How does a small helical protein grip a patch that is greasy in the middle and charged around the rim? This site on the bacterial ribonuclease VapC poses that problem: its helices display leucines, alanines and a phenylalanine, bordered by glutamates, an arginine and exposed backbone. All structures and binding effects described here are computed rather than measured.

The target sequence is: MPPGKLLPDTCAWIDFLRGRQTPLAVVLEQSLLSSEVMTCGVVLLELLQGIKSPREEELVQNALQALPHLEMSRDLWIKTGKLSSRLRSKGHILPLSDIIIAVLALEHNCAVLTVDRHFEVVPGLKAIKGSL

The starting design, an 81-residue minibinder, is: MSKEEEFIKEMEESFKDMEELFKRVKEKYKDDEEKIEKAEKLMYRAGHYLILMQFAPKNLEEYKKEMEEILKEIKKEFLNE

This is the structural model for those sequences.
Amino acid sequence: MPPGKLLPDTCAWIDFLRGRQTPLAVVLEQSLLSSEVMTCGVVLLELLQGIKSPREEELVQNALQALPHLEMSRDLWIKTGKLSSRLRSKGHILPLSDIIIAVLALEHNCAVLTVDRHFEVVPGLKAIKGSL
Amino acid sequence: MSKEEEFIKEMEESFKDMEELFKRVKEKYKDDEEKIEKAEKLMYRAGHYLILMQFAPKNLEEYKKEMEEILKEIKKEFLNE
Repeated sequence: MPPGKLLPDTCAWIDFLRGRQTPLAVVLEQSLLSSEVMTCGVVLLELLQGIKSPREEELVQNALQALPHLEMSRDLWIKTGKLSSRLRSKGHILPLSDIIIAVLALEHNCAVLTVDRHFEVVPGLKAIKGSL
Repeated sequence: MSKEEEFIKEMEESFKDMEELFKRVKEKYKDDEEKIEKAEKLMYRAGHYLILMQFAPKNLEEYKKEMEEILKEIKKEFLNE
């Protein structure tokens, strides 16, 4: 069953926006038709820092403004720090960007659309790799 | 103006028009969170089609029709238009 809420990571967006026919892009396109697709600050930041053209930047920024934006709060920052600490104590060192995405997805009951295996070690998190 | 430039201008105008529409709804119902939330969900659905039109345009005319129907619904239900 497709998820009700999806938080695509940066790579999923890059594939989709560039017209690539990868499993991530296919799922993202299908989710835009059938599910709630969410954005967040880390994904927006990573997309924009990788764009070289001011015109492409404006198009991407405007498009993502048309989607729900999941915000961090002080409580969510605290949860993120605690999760990072627990994962590190078990030998799992994740980029901070991945931990932030994971906490937002957990808080809002989203599946993360990604091929990044870092998300596999996060307790309770649903991660989708582009297979439907 | 090339066909590509005309399409991009049309897409930019559509994003602007959607933003202005939702702003009108928020102003009219600023103290009614339930109505704003209902309209917001419809606006996000319309936004999905706008994104698809721009970045996955194989069904461009179908997506445009779906977007326009949603925007028409918002105008009718929330703005009496």

Each mutant is made from, and compared with, the baseline, meaning the best design so far.

Q: Would E12D make the binder better?

A: Probably not; predicted binding looks unchanged. Binder Glu12, on helix 1, lies near the like charge of target Glu58. The shorter Asp12 gains a hydrogen bond to target Asn62 but leaves the two negative charges close together. The baseline stays.

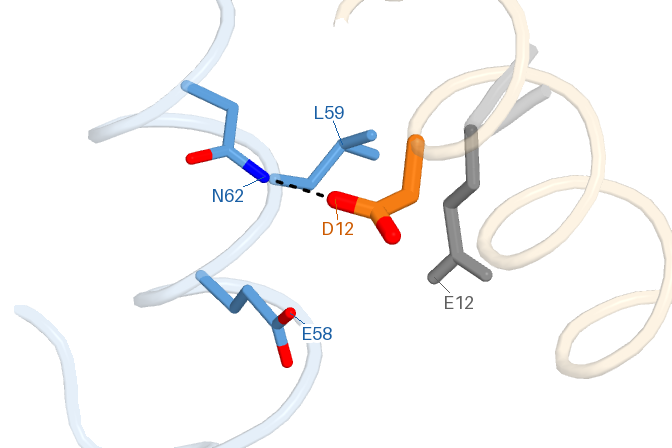
E12D is shown near target Glu58, Leu59 and Asn62, with the old side chain gray, the new one orange and target residues blue. Only one of the repeated predictions is pictured each time, with dashes for its possible hydrogen bonds; the description keeps to bonds found in a majority of the models.

Q: Would I8V, L52V and K58Q tighten or loosen the grip on the target?

A: They are predicted to loosen it greatly. In the baseline, binder Ile8 rests against target Arg55 and Leu59, binder Leu52 meets target Leu32 and Leu33, and binder Lys58 forms a salt bridge with target Glu29. The mutant cannot be placed reliably and is dropped. Trimming two hydrophobic side chains while removing a charge may cost too much at once.

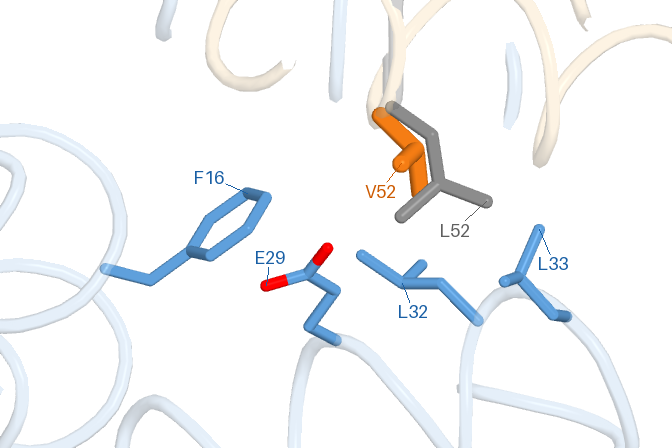
L52V is shown with target Phe16, Glu29, Leu32 and Leu33.

Q: What would you expect if E4N and E19R were applied to the binder?

A: Expect stronger binding, probably. On helix 1, Asn4 gives up a glancing contact with target Arg55, while Arg19 just reaches target Asn62 and Gln65, where the old glutamate had no steady partner. Arginine's reach or the reduced negative charge may help, but such light contacts explain little. Both mutations enter the baseline.

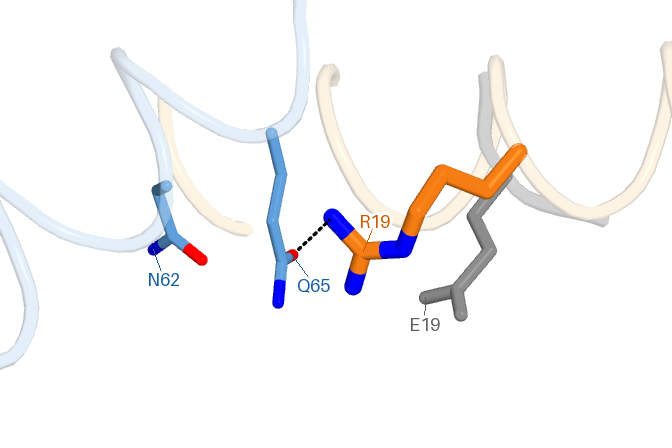
E19R is shown with target Asn62 and Gln65.

Q: After E12Q and A56H, how well does this binder bind?

A: Less well than before, by prediction. Binder Gln12 removes the like-charge pairing with target Glu58. In the binder's loop, Ala56 nestles against target Phe16 and Glu29; His56 hydrogen-bonds to the Phe16 backbone and trades Glu29 for target Gly19. The ring may be awkward in this spot, though neither mutation is tested alone. Neither is kept.

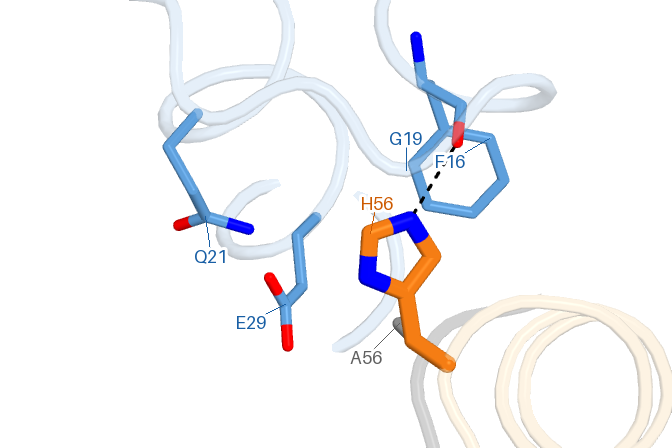
A56H is shown with target Phe16, Gly19, Gln21 and Glu29.

Q: Judge the I51V mutant: does binding drop?

A: No, predicted binding climbs. Val51, on binder helix 2, touches the same target residues as isoleucine: Phe16, Leu32, Ala63 and Leu67. Nearby, binder His48 moves its hydrogen bond from the backbone of target Leu32 to that of Val37 and gains contact with target Leu67. Losing a methylene may let the helix settle more comfortably. I51V is carried forward.

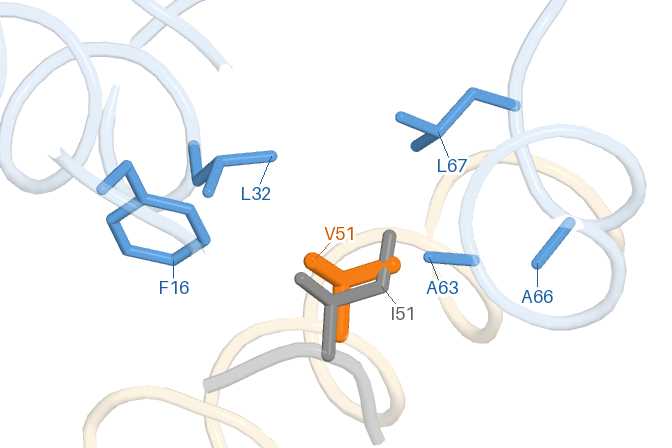
I51V is shown with target Phe16, Leu32, Ala63 and Leu67.

Q: How would you describe the impact of I74V on binding?

A: Negligible, as modelled. Neither side chain at this helix 3 position makes steady contact with the target, so the trim presumably goes unnoticed at the interface. The baseline keeps Ile74.

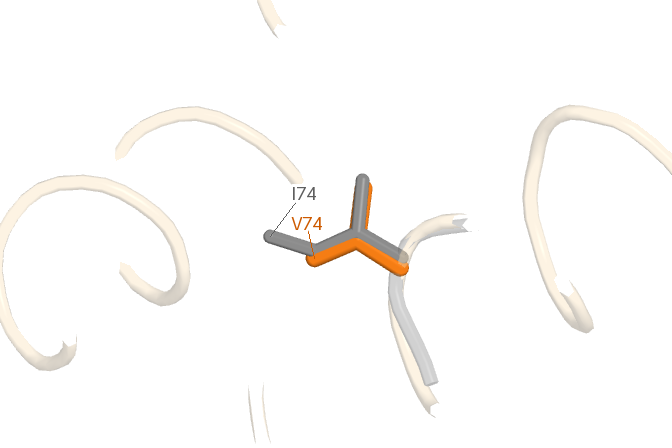
I74V is shown, with no target residue close enough to draw.

Q: Would F7H, Q54A and E73K make the binder better?

A: Probably, yes; predicted binding improves. Of the original residues, only binder Gln54 grazes the target, at Leu59, and no replacement makes steady contact. Elsewhere, binder Phe15 gains target Leu59, binder His48 gains target Pro68, and binder Arg45 hydrogen-bonds to the backbone of target Leu33. The benefit seems indirect and cannot be assigned to one mutation. All three join the baseline.

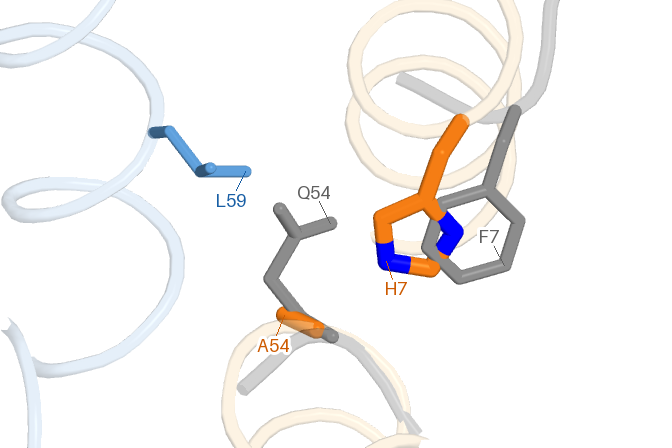
Q54A and F7H are shown with target Leu59.

Q: Would Y44L tighten or loosen the grip?

A: Loosen it, the prediction says. Binder Tyr44, on helix 2, lies across target Ala66, Leu67 and Pro68. Leu44 keeps only Pro68 of these and picks up target Glu36, while binder His48 loses target Pro68 and binder Val51 loses target Phe16. A broad aromatic side chain may seat this helix better. Tyr44 stays.

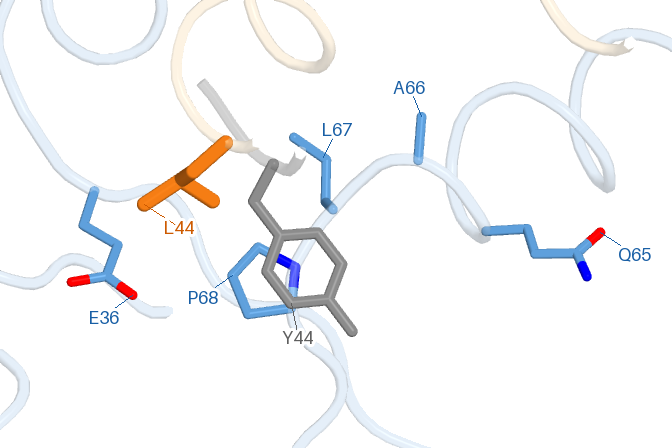
Y44L is shown with target Glu36, Ala66, Leu67 and Pro68.

Q: What would you expect from I8Y together with K35R?

A: Expect roughly unchanged binding. Binder Tyr8 covers target Arg55 and Leu59 as isoleucine does, suggesting room for a ring, and binder position 35 has no steady target contact either way. The salt bridge from binder Lys58 to target Glu29 disappears without evident net cost. The baseline stands.

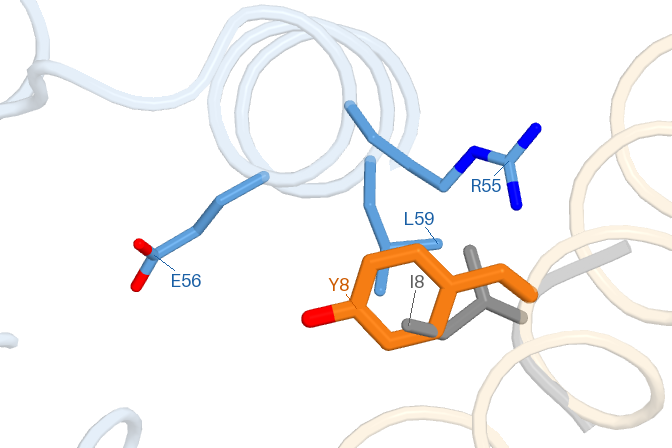
I8Y is shown with target Arg55, Glu56 and Leu59.

Q: After Y44I, H48I and Y49V, how well does this binder bind?

A: It is expected to bind far less well. Three rings leave binder helix 2 together. Ile44 only brushes target Ala66, Val49 loses the tyrosine's contact with target Leu33, and Ile48 still meets target Leu32 and Leu67 but cannot supply histidine's hydrogen bond to the target Val37 backbone. Branched aliphatic groups apparently cannot replace this mix of flat surface and polarity. None is kept.

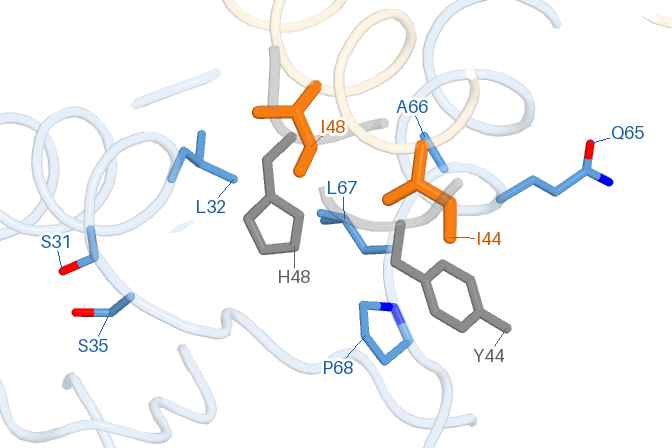
H48I and Y44I are shown with target Leu32, Ala66, Leu67 and Pro68.

Q: Judge the mutant carrying E12Q and Y44W: does binding drop?

A: No, computed binding holds steady. Binder Gln12 lies against target Glu58 and Leu59 without charge repulsion and hydrogen-bonds to target Asn62. Binder Trp44 retains only target Pro68. A gain at one position may offset a loss at the other, or another aromatic ring may simply be adequate. The baseline is unchanged.

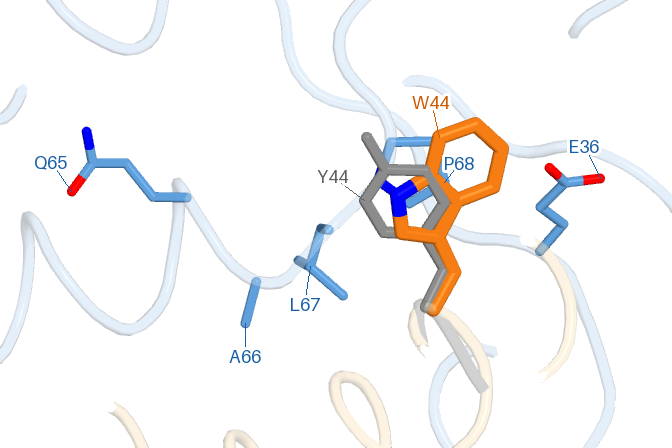
Y44W is shown with target Glu36, Ala66, Leu67 and Pro68.

Q: How would you describe the impact of F15E, Y44V and L52I?

A: Strongly negative, by prediction. Binder Phe15 spans target Leu59, Asn62, Ala63 and Ala66, whereas Glu15 merely skims target Asn62 and Gln65. Binder Val44 loses target Ala66 and Leu67, while binder Ile52 still meets target Leu32 and Leu33. A carboxylate probably suits the phenylalanine's largely nonpolar patch poorly, but the other mutations may share the blame. All are discarded.

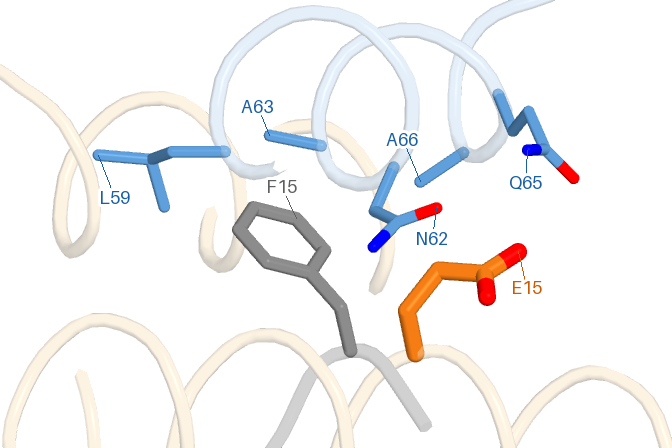
F15E is shown with target Leu59, Asn62, Ala63, Gln65 and Ala66.

Q: Would H48Y and F55R make the binder better?

A: Probably not; predicted binding looks worse. Binder Tyr48 preserves histidine's contacts and adds target Glu36. Binder Arg55 keeps target Phe16 and Leu17 and forms a salt bridge with target Glu29, but abandons target Leu59, Val60 and Ala63. The ion pair may not repay the lost nonpolar packing, and the larger Tyr48 may also cost something. The baseline stays.

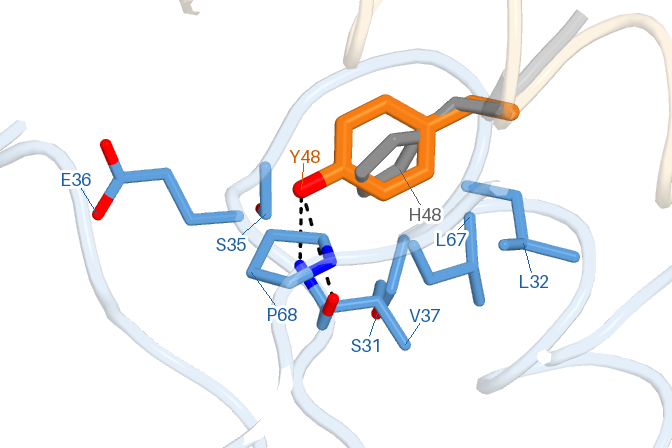
H48Y is shown with target Leu32, Glu36, Val37, Leu67 and Pro68.

Q: Would K9N tighten or loosen the grip?

A: Neither, according to the prediction. Binder Lys9, on helix 1, has no steady target partner, whereas Asn9 hydrogen-bonds to target Arg55. A bond at the rim competes with water, which may explain why it adds so little. K9N is not kept.

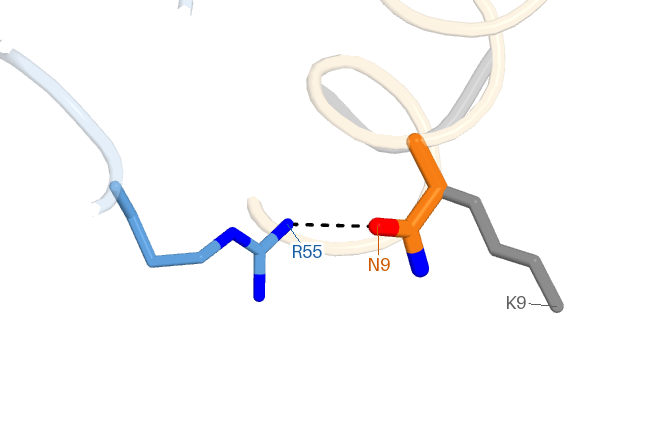
K9N is shown with target Arg55.

Q: What would you expect if H48W were applied alone?

A: Expect weaker binding, likely. Binder Trp48 keeps the hydrogen bond to the target Val37 backbone, still touches target Leu32, Val37, Leu67 and Pro68, and adds target Glu36. The contacts do not explain the decline; perhaps the bulkier ring fits with some strain. His48 remains.

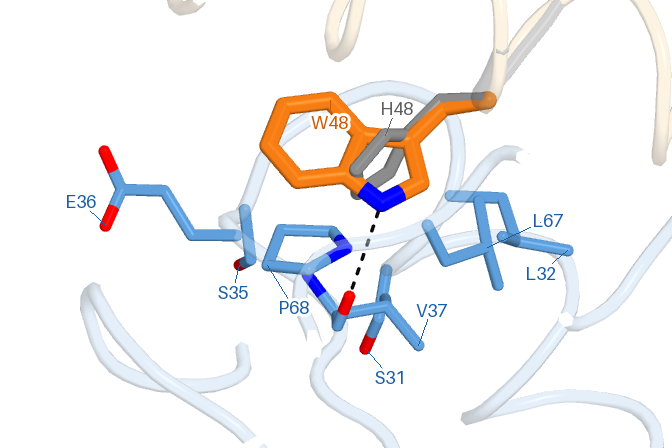
H48W is shown with target Leu32, Glu36, Val37, Leu67 and Pro68.

Q: After G47D and F55H, how well does this binder bind?

A: Far less well, as computed, and no trustworthy bound arrangement emerges. In the baseline, binder Gly47 sits just within reach of target Ala66 and Leu67, and binder Phe55 lies in the hydrophobic centre. Aspartate adds bulk and charge beside nonpolar groups, and histidine makes the central ring more polar. Either could be responsible, and both are dropped.

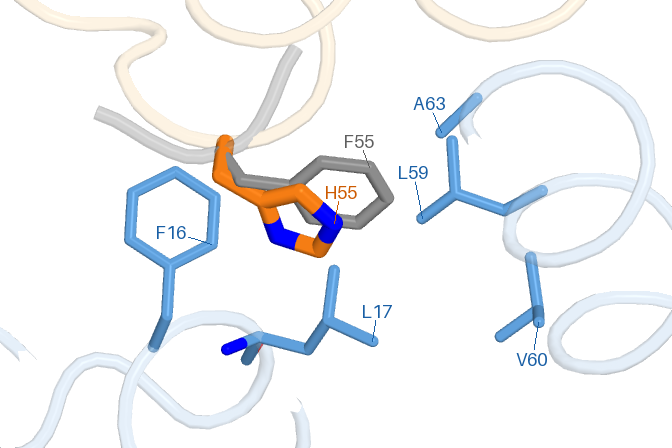
F55H is shown with target Phe16, Leu17, Leu59, Val60 and Ala63.

Q: Judge the mutant with I8Y and Y63K: does binding drop?

A: No, it is predicted to hold steady. Binder Tyr8 again lies against target Arg55 and Leu59. On binder helix 3, Lys63 gives up the tyrosine's contact with target Leu33 and only grazes target Glu29. Both positions appear forgiving, and the baseline stands.

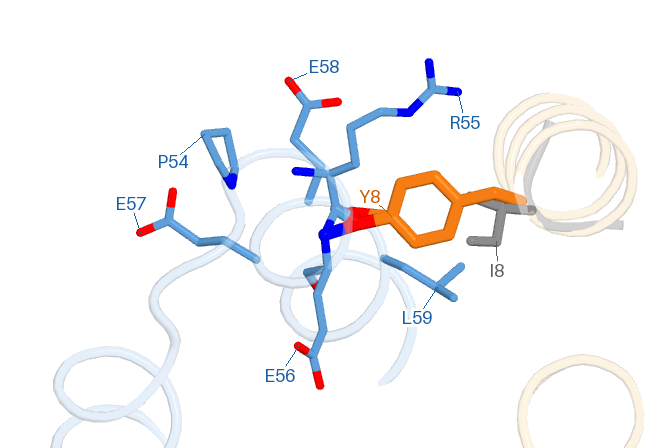
I8Y is shown with target Pro54 through Leu59.

Q: How would you describe the impact of R19E and H48N?

A: Negative, as modelled. Binder Glu19 loses the hydrogen bond that Arg19 now makes to target Asn62. Binder Asn48 bonds to the backbone of target Leu32 and Ser35 but leaves target Val37, Leu67 and Pro68. New hydrogen bonds may not replace a ring's packing, although the charge reversal could matter too. Neither is kept.

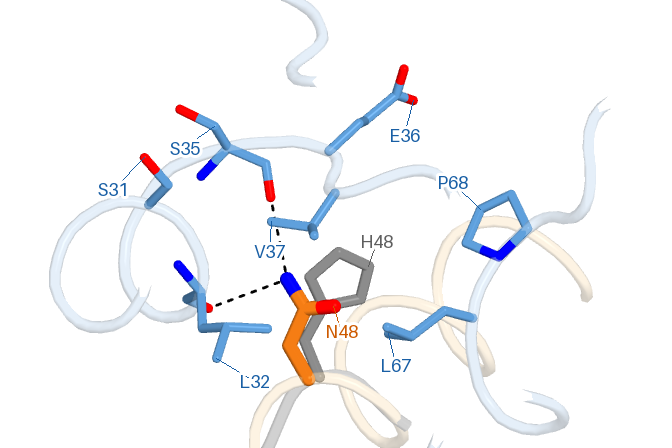
H48N is shown with target Leu32, Ser35, Val37, Leu67 and Pro68.

Q: Would F15T, R45Y and G47L make the binder better?

A: Probably not; predicted binding looks far worse, with no dependable placement on the target. Thr15 removes a broad ring from binder helix 1. Binder Tyr45 replaces an arginine that hydrogen-bonds to the backbone of target Leu32, Leu33 and Ser35, and binder Leu47 may crowd target Ala66 and Leu67. Their effects cannot be separated, and the baseline stays.

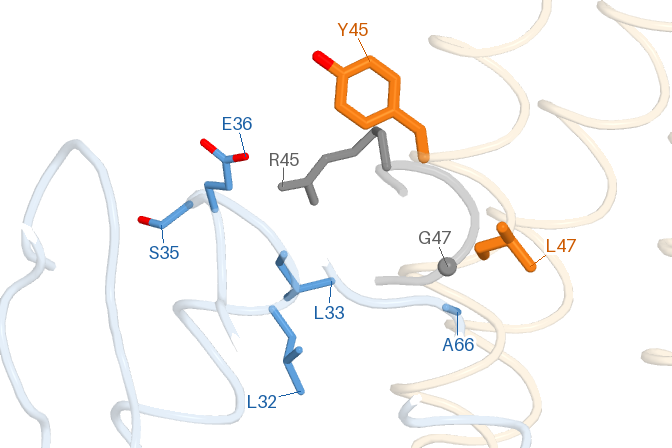
R45Y and G47L are shown with target Leu32, Leu33, Ser35, Glu36 and Ala66.

The best design overall carries E4N, F7H, E19R, I51V, Q54A and E73K. Its interface is modelled with confidence, and its predicted binding is far better than that of the starting design.

Its sequence is: MSKNEEHIKEMEESFKDMRELFKRVKEKYKDDEEKIEKAEKLMYRAGHYLVLMAFAPKNLEEYKKEMEEILKKIKKEFLNE

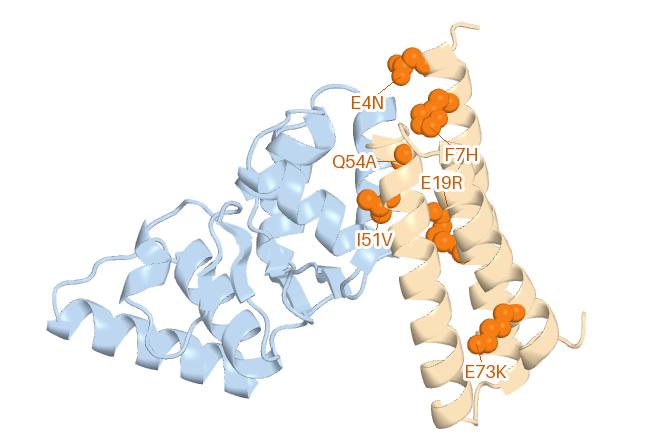
The final complex is shown with the target pale blue, the binder pale orange and side chains that differ from the start as orange spheres.

For this target, the predictions favor a closely fitted hydrophobic core. Binder Phe15 lies along the target helix from Leu59 to Ala66, while binder Val51, Leu52 and Phe55 cover the patch around target Phe16, Leu17 and Leu32, with valine preferred to isoleucine at 51. Beside them, the favored binder has an aromatic residue at 44, next to target Pro68, and histidine at 48, which combines a compact ring with a hydrogen bond to the target Val37 backbone.

At the rim, binder Arg45 bonds to exposed target backbone, binder Arg19 reaches target Asn62, and binder Lys58 pairs with target Glu29, though that salt bridge appears dispensable. Binder positions 8, 9, 12, 35, 63 and 74 seem tolerant of the changes tried.

The predictions disfavor leucine at binder position 44 and tryptophan at 48. Less certainly, because the mutations come in groups, they also disfavor polar or charged replacements for Phe15 and Phe55, other substitutes for His48, and added bulk at Gly47 or Ala56. Extra hydrogen bonds and salt bridges do not appear to rescue a mutant that gives up its central packing.